# Designing a Minibinder against a DUF503 Domain-Containing Protein

The target is a bacterial DUF503 domain-containing protein, and the sequence shown may be only one domain of it. The binder is an 85-residue minibinder. No laboratory binding measurement informs this chapter: structures and outcomes alike are computed.

Target sequence: MKLGTLRIVLQIPQSRSLKTKRQVVKSLKDKLKNRFNISVAEVDDNDLWQRATLGVAIVANEQVFIDQVLESVENYIASNPEVIIVDCEKAFY

Starting design: GSEEERQALQKAAALFLLLAIEYRRSGNKEKARKALKRFMAFVRENRALDGHHDDDDDDDDYYGGGYFFFSFSDLKALFERIASQ

Modelled complex:
């Protein structure tokens, strides 16, 4: 059994308030949870209007499967026009 | 169904471990320890809900779907690997 994590720093360039940022982040988190069998949380930058740091976690038996899921998650986030990925860090435990 | 419950339990376990890792990364040792304690309490409380008190039954060899069918002993071993860092 292994844990995989993905730490993603996002810019949200059209956000002009904390409320708008939180709406964009909530929508993205909900879409991720519906599309992938993962855990996701905002783990840093919670009070910033145009920046959010998401943590993604998945537990599975095979590292190759974890890697494939996390790559798909990253690609899915990258296709979202409301956010820009500025950093992405993957780890296995 | 019990499959949905197991998936929910595994997602909750993964979330606690993620939070512990992130708190350790930021130097917040107290919150990291608290998150790991919550993980262990969660695993212990849900051990009875798993309902599978089999002593290493071979039927537990099933590998399904890539996301699923973890024993609580596997989650505990993962916790111990992360906690020893």
């Amino acid at each position: 059994m292994k844990l995989g994590t993905l730490r993603i720093v996002l810019q949200i360039p059209q956000s002009r308030s904390l409320k708008t940022k939180r709406q964009v982040v909530k929508s993205l988190k909900d879409k991720l949870k519906n599309r992938f069998n993962i855990s996701v949380a905002e783990v840093d930058d919670n009070d910033l209007w145009q920046r959010a740091t998401l943590g993604v976690a998945i537990v599975a038996n095979e590292q190759v499967f974890i890697d494939q899921v996390l790559e798909s998650v990253e690609n899915y986030i990258a296709s979202n026009p409301e956010v820009i990925i500025v950093d992405c860090e993957k780890a296995f435990y | 169904g019990s499959e949905e419950e197991r998936q929910a339990l595994q997602k909750a376990a993964a979330l606690f471990l993620l939070l512990a890792i992130e708190y350790r990364r930021s130097g917040n040792k107290e919150k990291a320890r608290k998150a790991l304690k919550r993980f262990m309490a969660f695993v212990r409380e849900n051990r009875a809900l798993d309902g599978h008190h089999d002593d290493d039954d071979d039927d537990d060899d099933y590998y399904g779907g890539g996301y699923f069918f973890f024993s609580f002993s596997d989650l505990k071993a993962l916790f111990e690997r992360i906690a020893s860092q």

## The Site and the Starting Interface

The target's site is mostly nonpolar strand surface, including Leu3, Val43, Gly55, Ala57 and Val59. Two charged residues, Arg7 and Glu89, interrupt it, and loop residues Met1, Asn37 and Tyr93 border it.

The starting binder meets this surface with helix 1, helix 3 and the loop before helix 3. On helix 1, Lys11 contacts the target's Asn37 and Ser39, while Ala14, Leu17, Leu18 and Ile21 cover nonpolar surface. Glu22 forms a salt bridge with the target's Arg7, and Arg25 forms one with its Glu89. In the loop, Tyr67 and Phe70 add aromatic contacts. On helix 3, Asp74, Leu75, Leu78, Arg81 and Ile82 lie near the target's Met1 or Tyr93.

Each design below changes the best one so far, called the parent.

## Leu18His + Arg25Met + Ile82Phe

This design edits two helix 1 positions, 18 and 25, and one on helix 3, 82. It is a much poorer predicted binder, and the parent stays. In the parent, Leu18 packs against the target's Thr5, Gly55 and Ala57, Arg25 pairs with its Glu89, and Ile82 rests on its Tyr93. With the edits, the model finds no placement it can trust, so the new contacts cannot be read. Putting polar histidine on a nonpolar patch and removing a charge opposite Glu89 are both plausible causes, but the three edits cannot be separated.

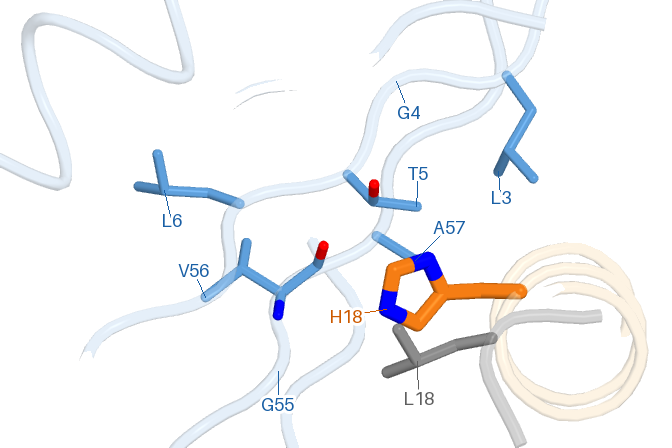
Leu18His, with the variant laid onto the parent's pose: old side chain gray, new one orange, and target residues blue, including Thr5, Gly55 and Ala57. Only one of the repeated predictions is pictured each time, with dashes for its possible hydrogen bonds; a bond that most other predictions lack is treated as absent in the text.

## Glu22Pro + Asp74Leu + Leu78Phe

Here one edit falls on helix 1, at 22, and two on helix 3, at 74 and 78. Predicted binding is far weaker, so none is kept. The parent's Glu22 holds a salt bridge with the target's Arg7, Asp74 packs against its Met1, and Leu78 reaches its Met1, Leu3, Val59 and Tyr93. The edited binder has no reliable predicted pose. Proline removes the charge that pairs with Arg7 and also tends to disrupt a helix, so it is a likely contributor, though not a proven one.

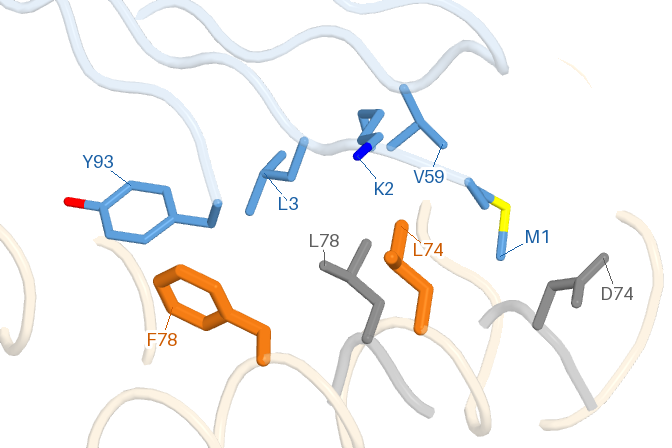
Leu78Phe and Asp74Leu beside the target's Met1, Leu3, Val59 and Tyr93.

## Ala8Met + His53Lys

Position 8 is on helix 1 and position 53 is in a loop. The design ranks about level with the parent, which is retained. Neither residue has a lasting contact with the target before or after the change, which probably explains the small effect. Elsewhere, the binder's Gln10 gains a hydrogen bond to the backbone of the target's Val59 and packs against it, yet this brings no predicted gain.

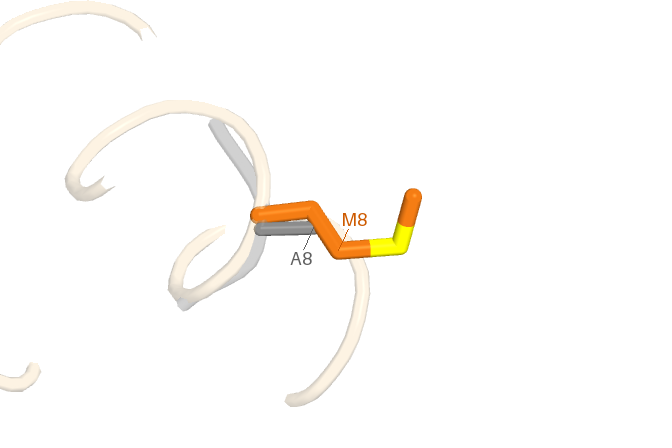
Ala8Met, with no target residue close enough to be drawn.

## Gln7His + Leu15Ser + Arg25Asn

All three edits sit on helix 1. The modelled interaction gets weaker, and the parent stands. Gln7 had only grazed the target's Asn37, and His7 has no steady contact. Ser15 gains a hydrogen bond to the target's Ser39, where Leu15 made only slight contact with Ser39 and Ala41. Asn25 loses both the packing on the target's Arg7 and the salt bridge with its Glu89. Asparagine is uncharged and cannot replace that salt bridge, which may outweigh the new bond at 15.

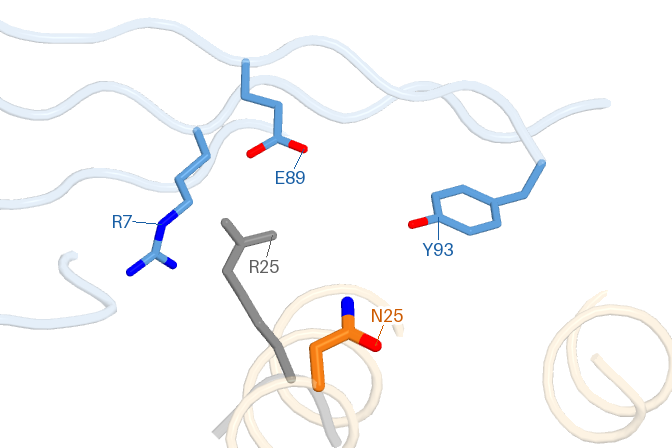
Arg25Asn near the target's Arg7, Glu89 and Tyr93.

## Asp74Glu + Leu78Ile + Arg81Lys

These three conservative edits all lie on helix 3. Together they make a better predicted binder, and all three carry forward into the new parent. The binder shifts its pose. Glu74 now hydrogen-bonds to the backbone of the target's Met1, where Asp74 only packed. Ile78 keeps the target's Leu3 and Tyr93 but gives up Met1 and Val59. Lys81 exchanges a hydrogen bond to Met1's backbone for one to Phe92's, and packs on Tyr93. Gln85 also gains a hydrogen bond to Tyr93, while Leu75 loses Met1. The new polar contacts around the target's chain ends may account for the gain, but no single edit can claim it.

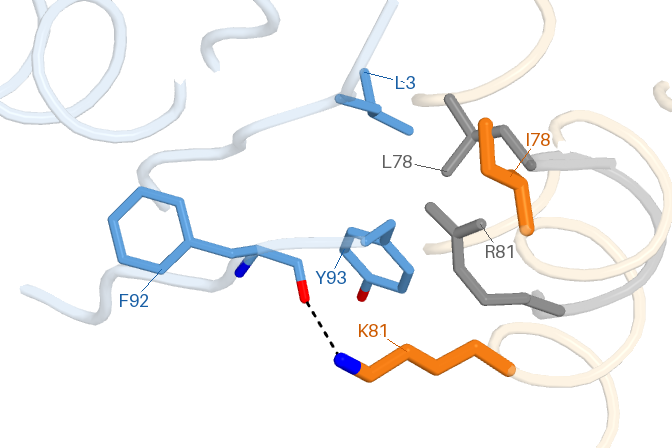
Leu78Ile and Arg81Lys near the target's Leu3, Phe92 and Tyr93, with the old binder laid onto the new pose.

## Gln7Arg + Leu15Met + Phe69Tyr

Two edits are on helix 1 and the third is in the loop before helix 3. This design ranks worse than the parent, which is unchanged. Locally the contacts grow: Arg7 of the binder packs on the target's Asn37, and Met15 packs on its Ser39, Val40 and Ala41. Tyr69, like Phe69, only brushes the target's Met1. But the pose moves, and the binder's Phe70 loses Met1 and Val59 while Lys81 loses its hydrogen bond to Phe92's backbone. New contacts from Leu75 to Met1 and from Ile78 to the target's Lys2 do not make up the difference. The larger side chain at 15 may help push the binder out of place.

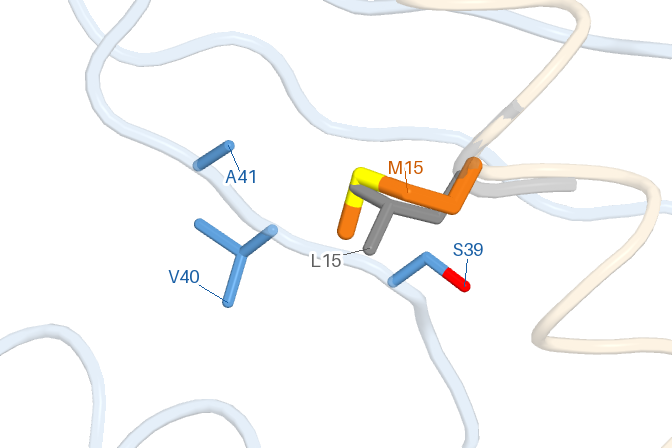
Leu15Met beside the target's Ser39, Val40 and Ala41.

## Leu15Ile + Glu22Ala

Both edits are on helix 1. Predicted affinity falls sharply, and neither is adopted. Leu15 touches the target only lightly, whereas Glu22 forms a salt bridge with its Arg7 and packs on its Val43. The variant's pose is too uncertain to show what replaces these contacts. Alanine has no charge to offer Arg7, so the lost salt bridge is the likelier cause, although position 15 changes too.

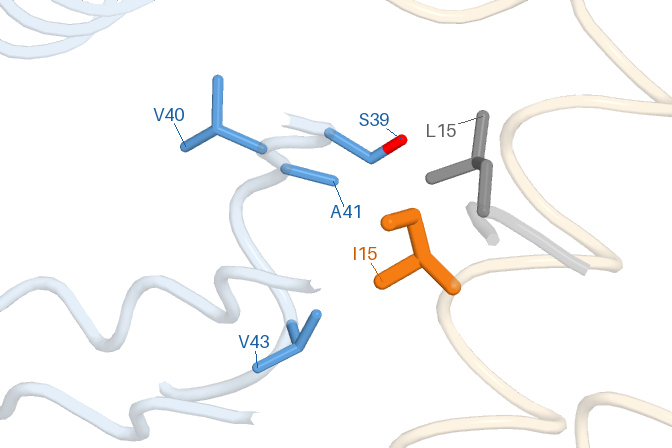
Leu15Ile near the target's Ser39, Val40, Ala41 and Val43.

## Leu18His + Ile21Met + Tyr63His

Leu18His returns, now in a different parent, with a second helix 1 edit at 21 and a loop edit at 63. The design is expected to bind much more weakly, and the parent remains. Leu18 packs on the target's Gly55 and Ala57, and Ile21 on its Tyr93, while Tyr63 has no steady contact. Again no dependable pose emerges. Histidine's polarity suits this nonpolar patch poorly, a reading that fits both designs containing it, though it had company each time.

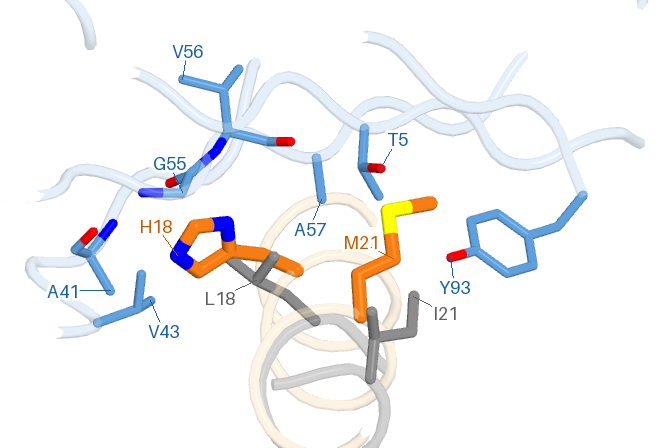
Leu18His and Ile21Met, with the variant laid onto the parent's pose, near the target's Gly55, Ala57 and Tyr93.

## Lys81Leu + Gln85His

These edits fall at the end of helix 3 and in the tail just beyond it. Predicted binding is much weaker, so Lys81 and Gln85 stay. Leu81 still packs on the target's Tyr93 but loses the hydrogen bond to Phe92's backbone, which a nonpolar side chain cannot make. His85 loses both the hydrogen bond to Tyr93 and the packing on it, and the binder's Ile78 lets go of Leu3. The loss of polar contacts probably matters, but the two edits cannot be ranked.

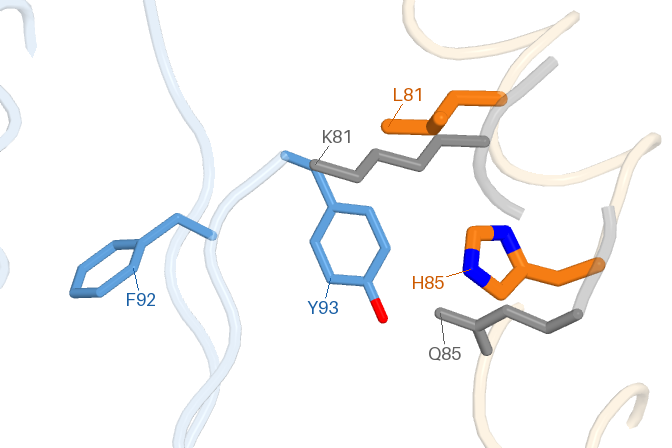
Lys81Leu and Gln85His near the target's Phe92 and Tyr93.

## Asp58Glu + Gly66Arg + Tyr67Pro

All three positions are in loops. The design ranks better, and its three edits join the new parent. The contacts do not explain why: none of these residues has a steady hold on the target before or after. Even Tyr67, which packed against the target in the starting design, had no lasting contact in this parent. The benefit could come from the binder itself, but nothing here shows that.

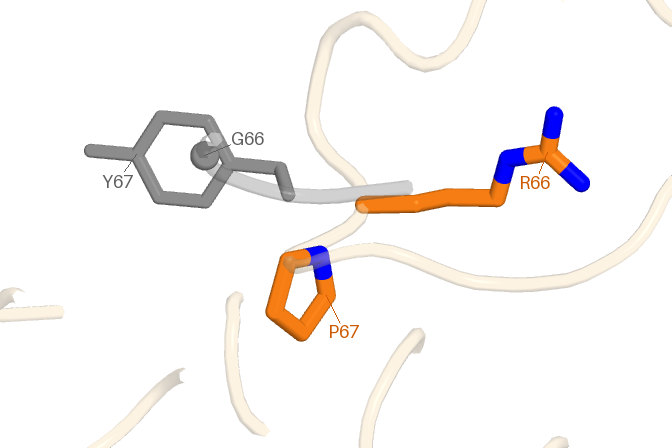
Tyr67Pro and Gly66Arg, with no target residue close enough to be drawn.

## Lys11Arg + Phe68Asn

One edit is on helix 1, the other in the loop before helix 3. Together they are expected to reduce affinity greatly, and the parent is kept. Arg11 looks favorable: it adds a side-chain contact with the target's Ile38 and a hydrogen bond to Asn37, and keeps the backbone hydrogen bond to Ser39. Asn68, by contrast, only grazes Met1 and Asn61, where Phe68 packed on Met1. The binder's Gln10, Ala14 and Ile78 also lose contacts, with Met1, Ile58 and Tyr93 respectively. Small, polar asparagine is a poor stand-in for an aromatic ring, which points to position 68 without proving it.

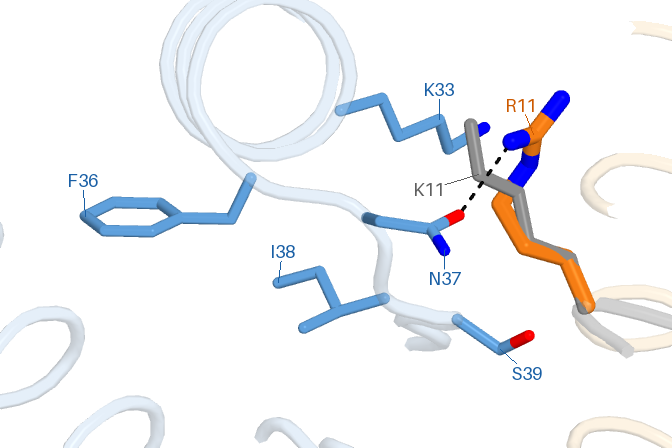
Lys11Arg near the target's Asn37, Ile38 and Ser39.

## Ile21Val + Phe68Asn + Phe69Pro

This design combines a helix 1 edit with two neighboring loop edits. It is a far poorer predicted binder, and nothing is carried forward. Val21 still packs on the target's Tyr93, and Pro69 grazes Met1 much as Phe69 did. Asn68, however, has no steady contact. Leu18 and Ile78 pick up new ones, but Gln10 loses Met1, Ala14 loses Ile58 and Phe70 loses Val59. Losing the aromatic side chain at 68 may again contribute.

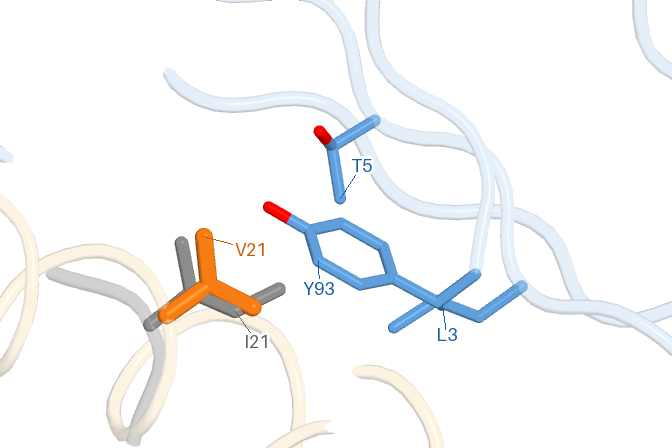
Ile21Val near the target's Leu3, Thr5 and Tyr93.

## Val43Leu + Phe68Asn

Position 43 of the binder is on helix 2; position 68 is in the loop. Predicted binding is weaker, and the parent stays. Residue 43 has no lasting contact with the target in either form, while Asn68 again gives up Met1. Gln10, Ala14 and Phe70 lose the same contacts as in the previous design, despite gains by Leu18 and Leu75. Because residue 43 lies away from the interface, the change at 68 is the likelier source of the loss.

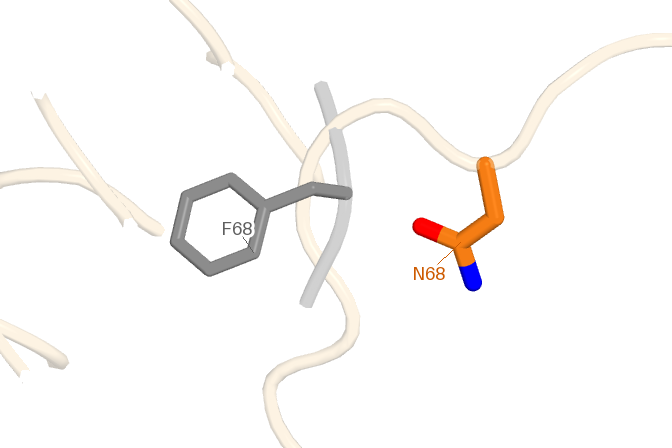
Phe68Asn, with the old binder laid onto the new pose and no target residue close enough to be drawn.

## Lys11Asn + Ala14Tyr + Ile82Met

Two helix 1 edits are joined by one on helix 3. The modelled interaction becomes much weaker, and the parent is unchanged. Lys11 packs on the target's Asn37, Ala14 lies against its Ala57, Ile58 and Val59, and Ile82 packs on its Tyr93. The variant has no trustworthy pose. Tyrosine is far bulkier than alanine and may not fit where Ala14 sits close to the target, but the other edits could also contribute.

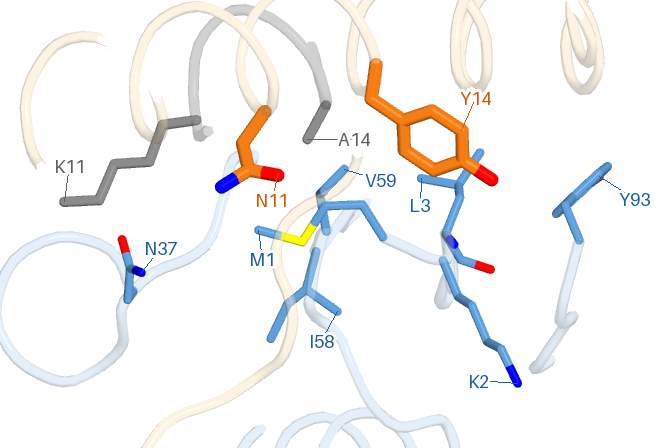
Lys11Asn and Ala14Tyr, with the variant laid onto the parent's pose, near the target's Asn37, Ile58 and Val59.

## Lys11Arg + Leu15Gly

Lys11Arg returns, this time with another helix 1 edit, at 15. This pair is expected to enhance affinity, and both edits enter the new parent. Arg11 hydrogen-bonds to the target's Asn37 and packs on Asn37 and Ile38, though the backbone hydrogen bond to Ser39 is lost. Gly15 keeps only a light touch on Ser39, and Gln10 gains a hydrogen bond to Asn37. Arginine's added polar contact may help, but Arg11 also appeared in a much weaker design alongside Phe68Asn, so its benefit is not isolated.

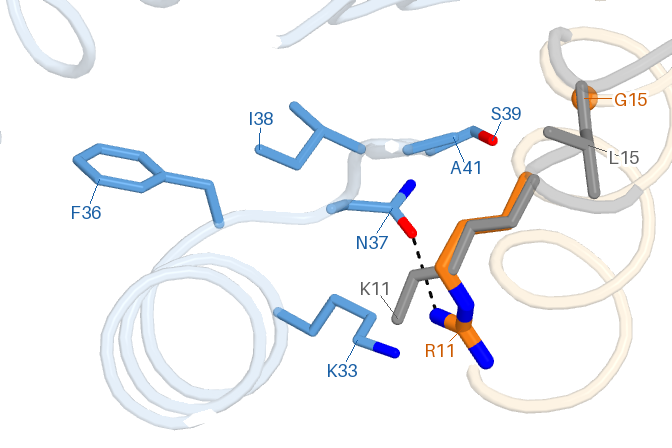
Lys11Arg and Leu15Gly near the target's Asn37, Ile38, Ser39 and Ala41.

## Ile21Val + Phe68Asn + Phe69Pro, a Second Time

The same helix 1 and loop edits are now made in a different parent. Once more the design ranks far worse, and the parent survives. Val21 keeps the target's Tyr93. Phe68's slight contact with Met1 disappears, and Pro69 only grazes Met1, where Phe69 had a backbone-to-backbone hydrogen bond. Gln10 loses Met1 and Asn37, and Lys81 loses its bond to Phe92's backbone. Proline restricts backbone hydrogen bonding, which may add to the damage.

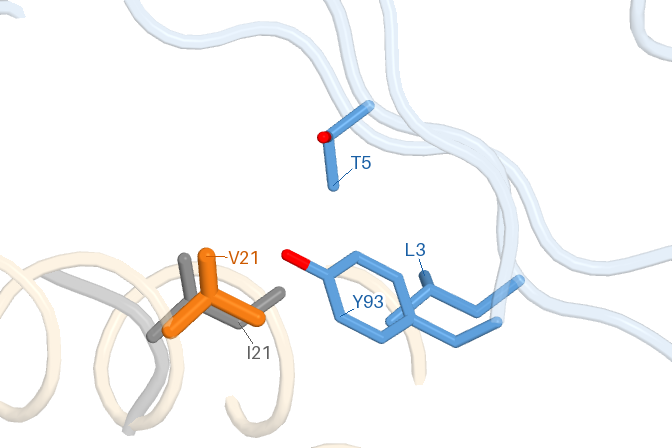
Ile21Val near the target's Leu3, Thr5 and Tyr93.

## The Best Design

The overall best is the parent left standing: the starting design plus Lys11Arg, Leu15Gly, Asp58Glu, Gly66Arg, Tyr67Pro, Asp74Glu, Leu78Ile and Arg81Lys. It is a far better predicted binder than the start, with a confidently modelled interface.

Final design: GSEEERQALQRAAAGFLLLAIEYRRSGNKEKARKALKRFMAFVRENRALDGHHDDDDEDDDYYGGRPFFFSFSELKAIFEKIASQ

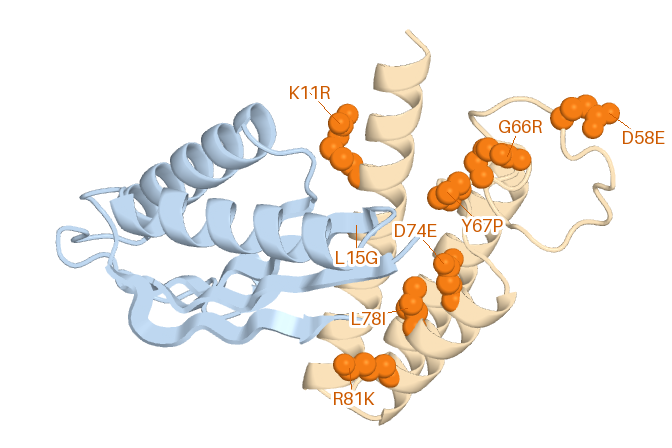
The whole final complex, with the target pale blue, the binder pale orange, and side chains that differ from the start shown as orange spheres.

## What This Target Wants from a Binder

The predictions favor a nonpolar face on helix 1. Ala14, Leu17, Leu18 and Ile21 cover the target's Leu3, Gly55, Ala57 and Tyr93. Position 14 seems to want a small side chain and 18 a nonpolar one. At 21, both methionine and valine appear only in weaker designs, always with other edits.

Beside that face, charges should match. Glu22 answers the target's Arg7, and Arg25 answers its Glu89; every design that removes either charge ranks worse. Position 11 suits a long, positively charged side chain near Asn37, with arginine in the best design. At 15, glycine is in the best design, while serine, methionine and isoleucine appear only in weaker ones.

Around the target's Met1, the predictions favor keeping Phe68 and Phe69: all four designs with Phe68Asn lose ground, though never with that edit alone. On helix 3, they favor glutamate at 74, isoleucine at 78, lysine at 81 and isoleucine at 82, followed by Gln85, which together serve Met1, Leu3, Phe92 and Tyr93.

What to avoid, then, is polarity on the nonpolar patch, bulk at 14, and the loss of charged or hydrogen-bonding groups at 22, 25, 81 and 85. Most of these edits were tested in combination, so each lesson is a lead rather than a rule. The gain from the edits at 58, 66 and 67 is a further caution: contacts alone do not explain every predicted improvement.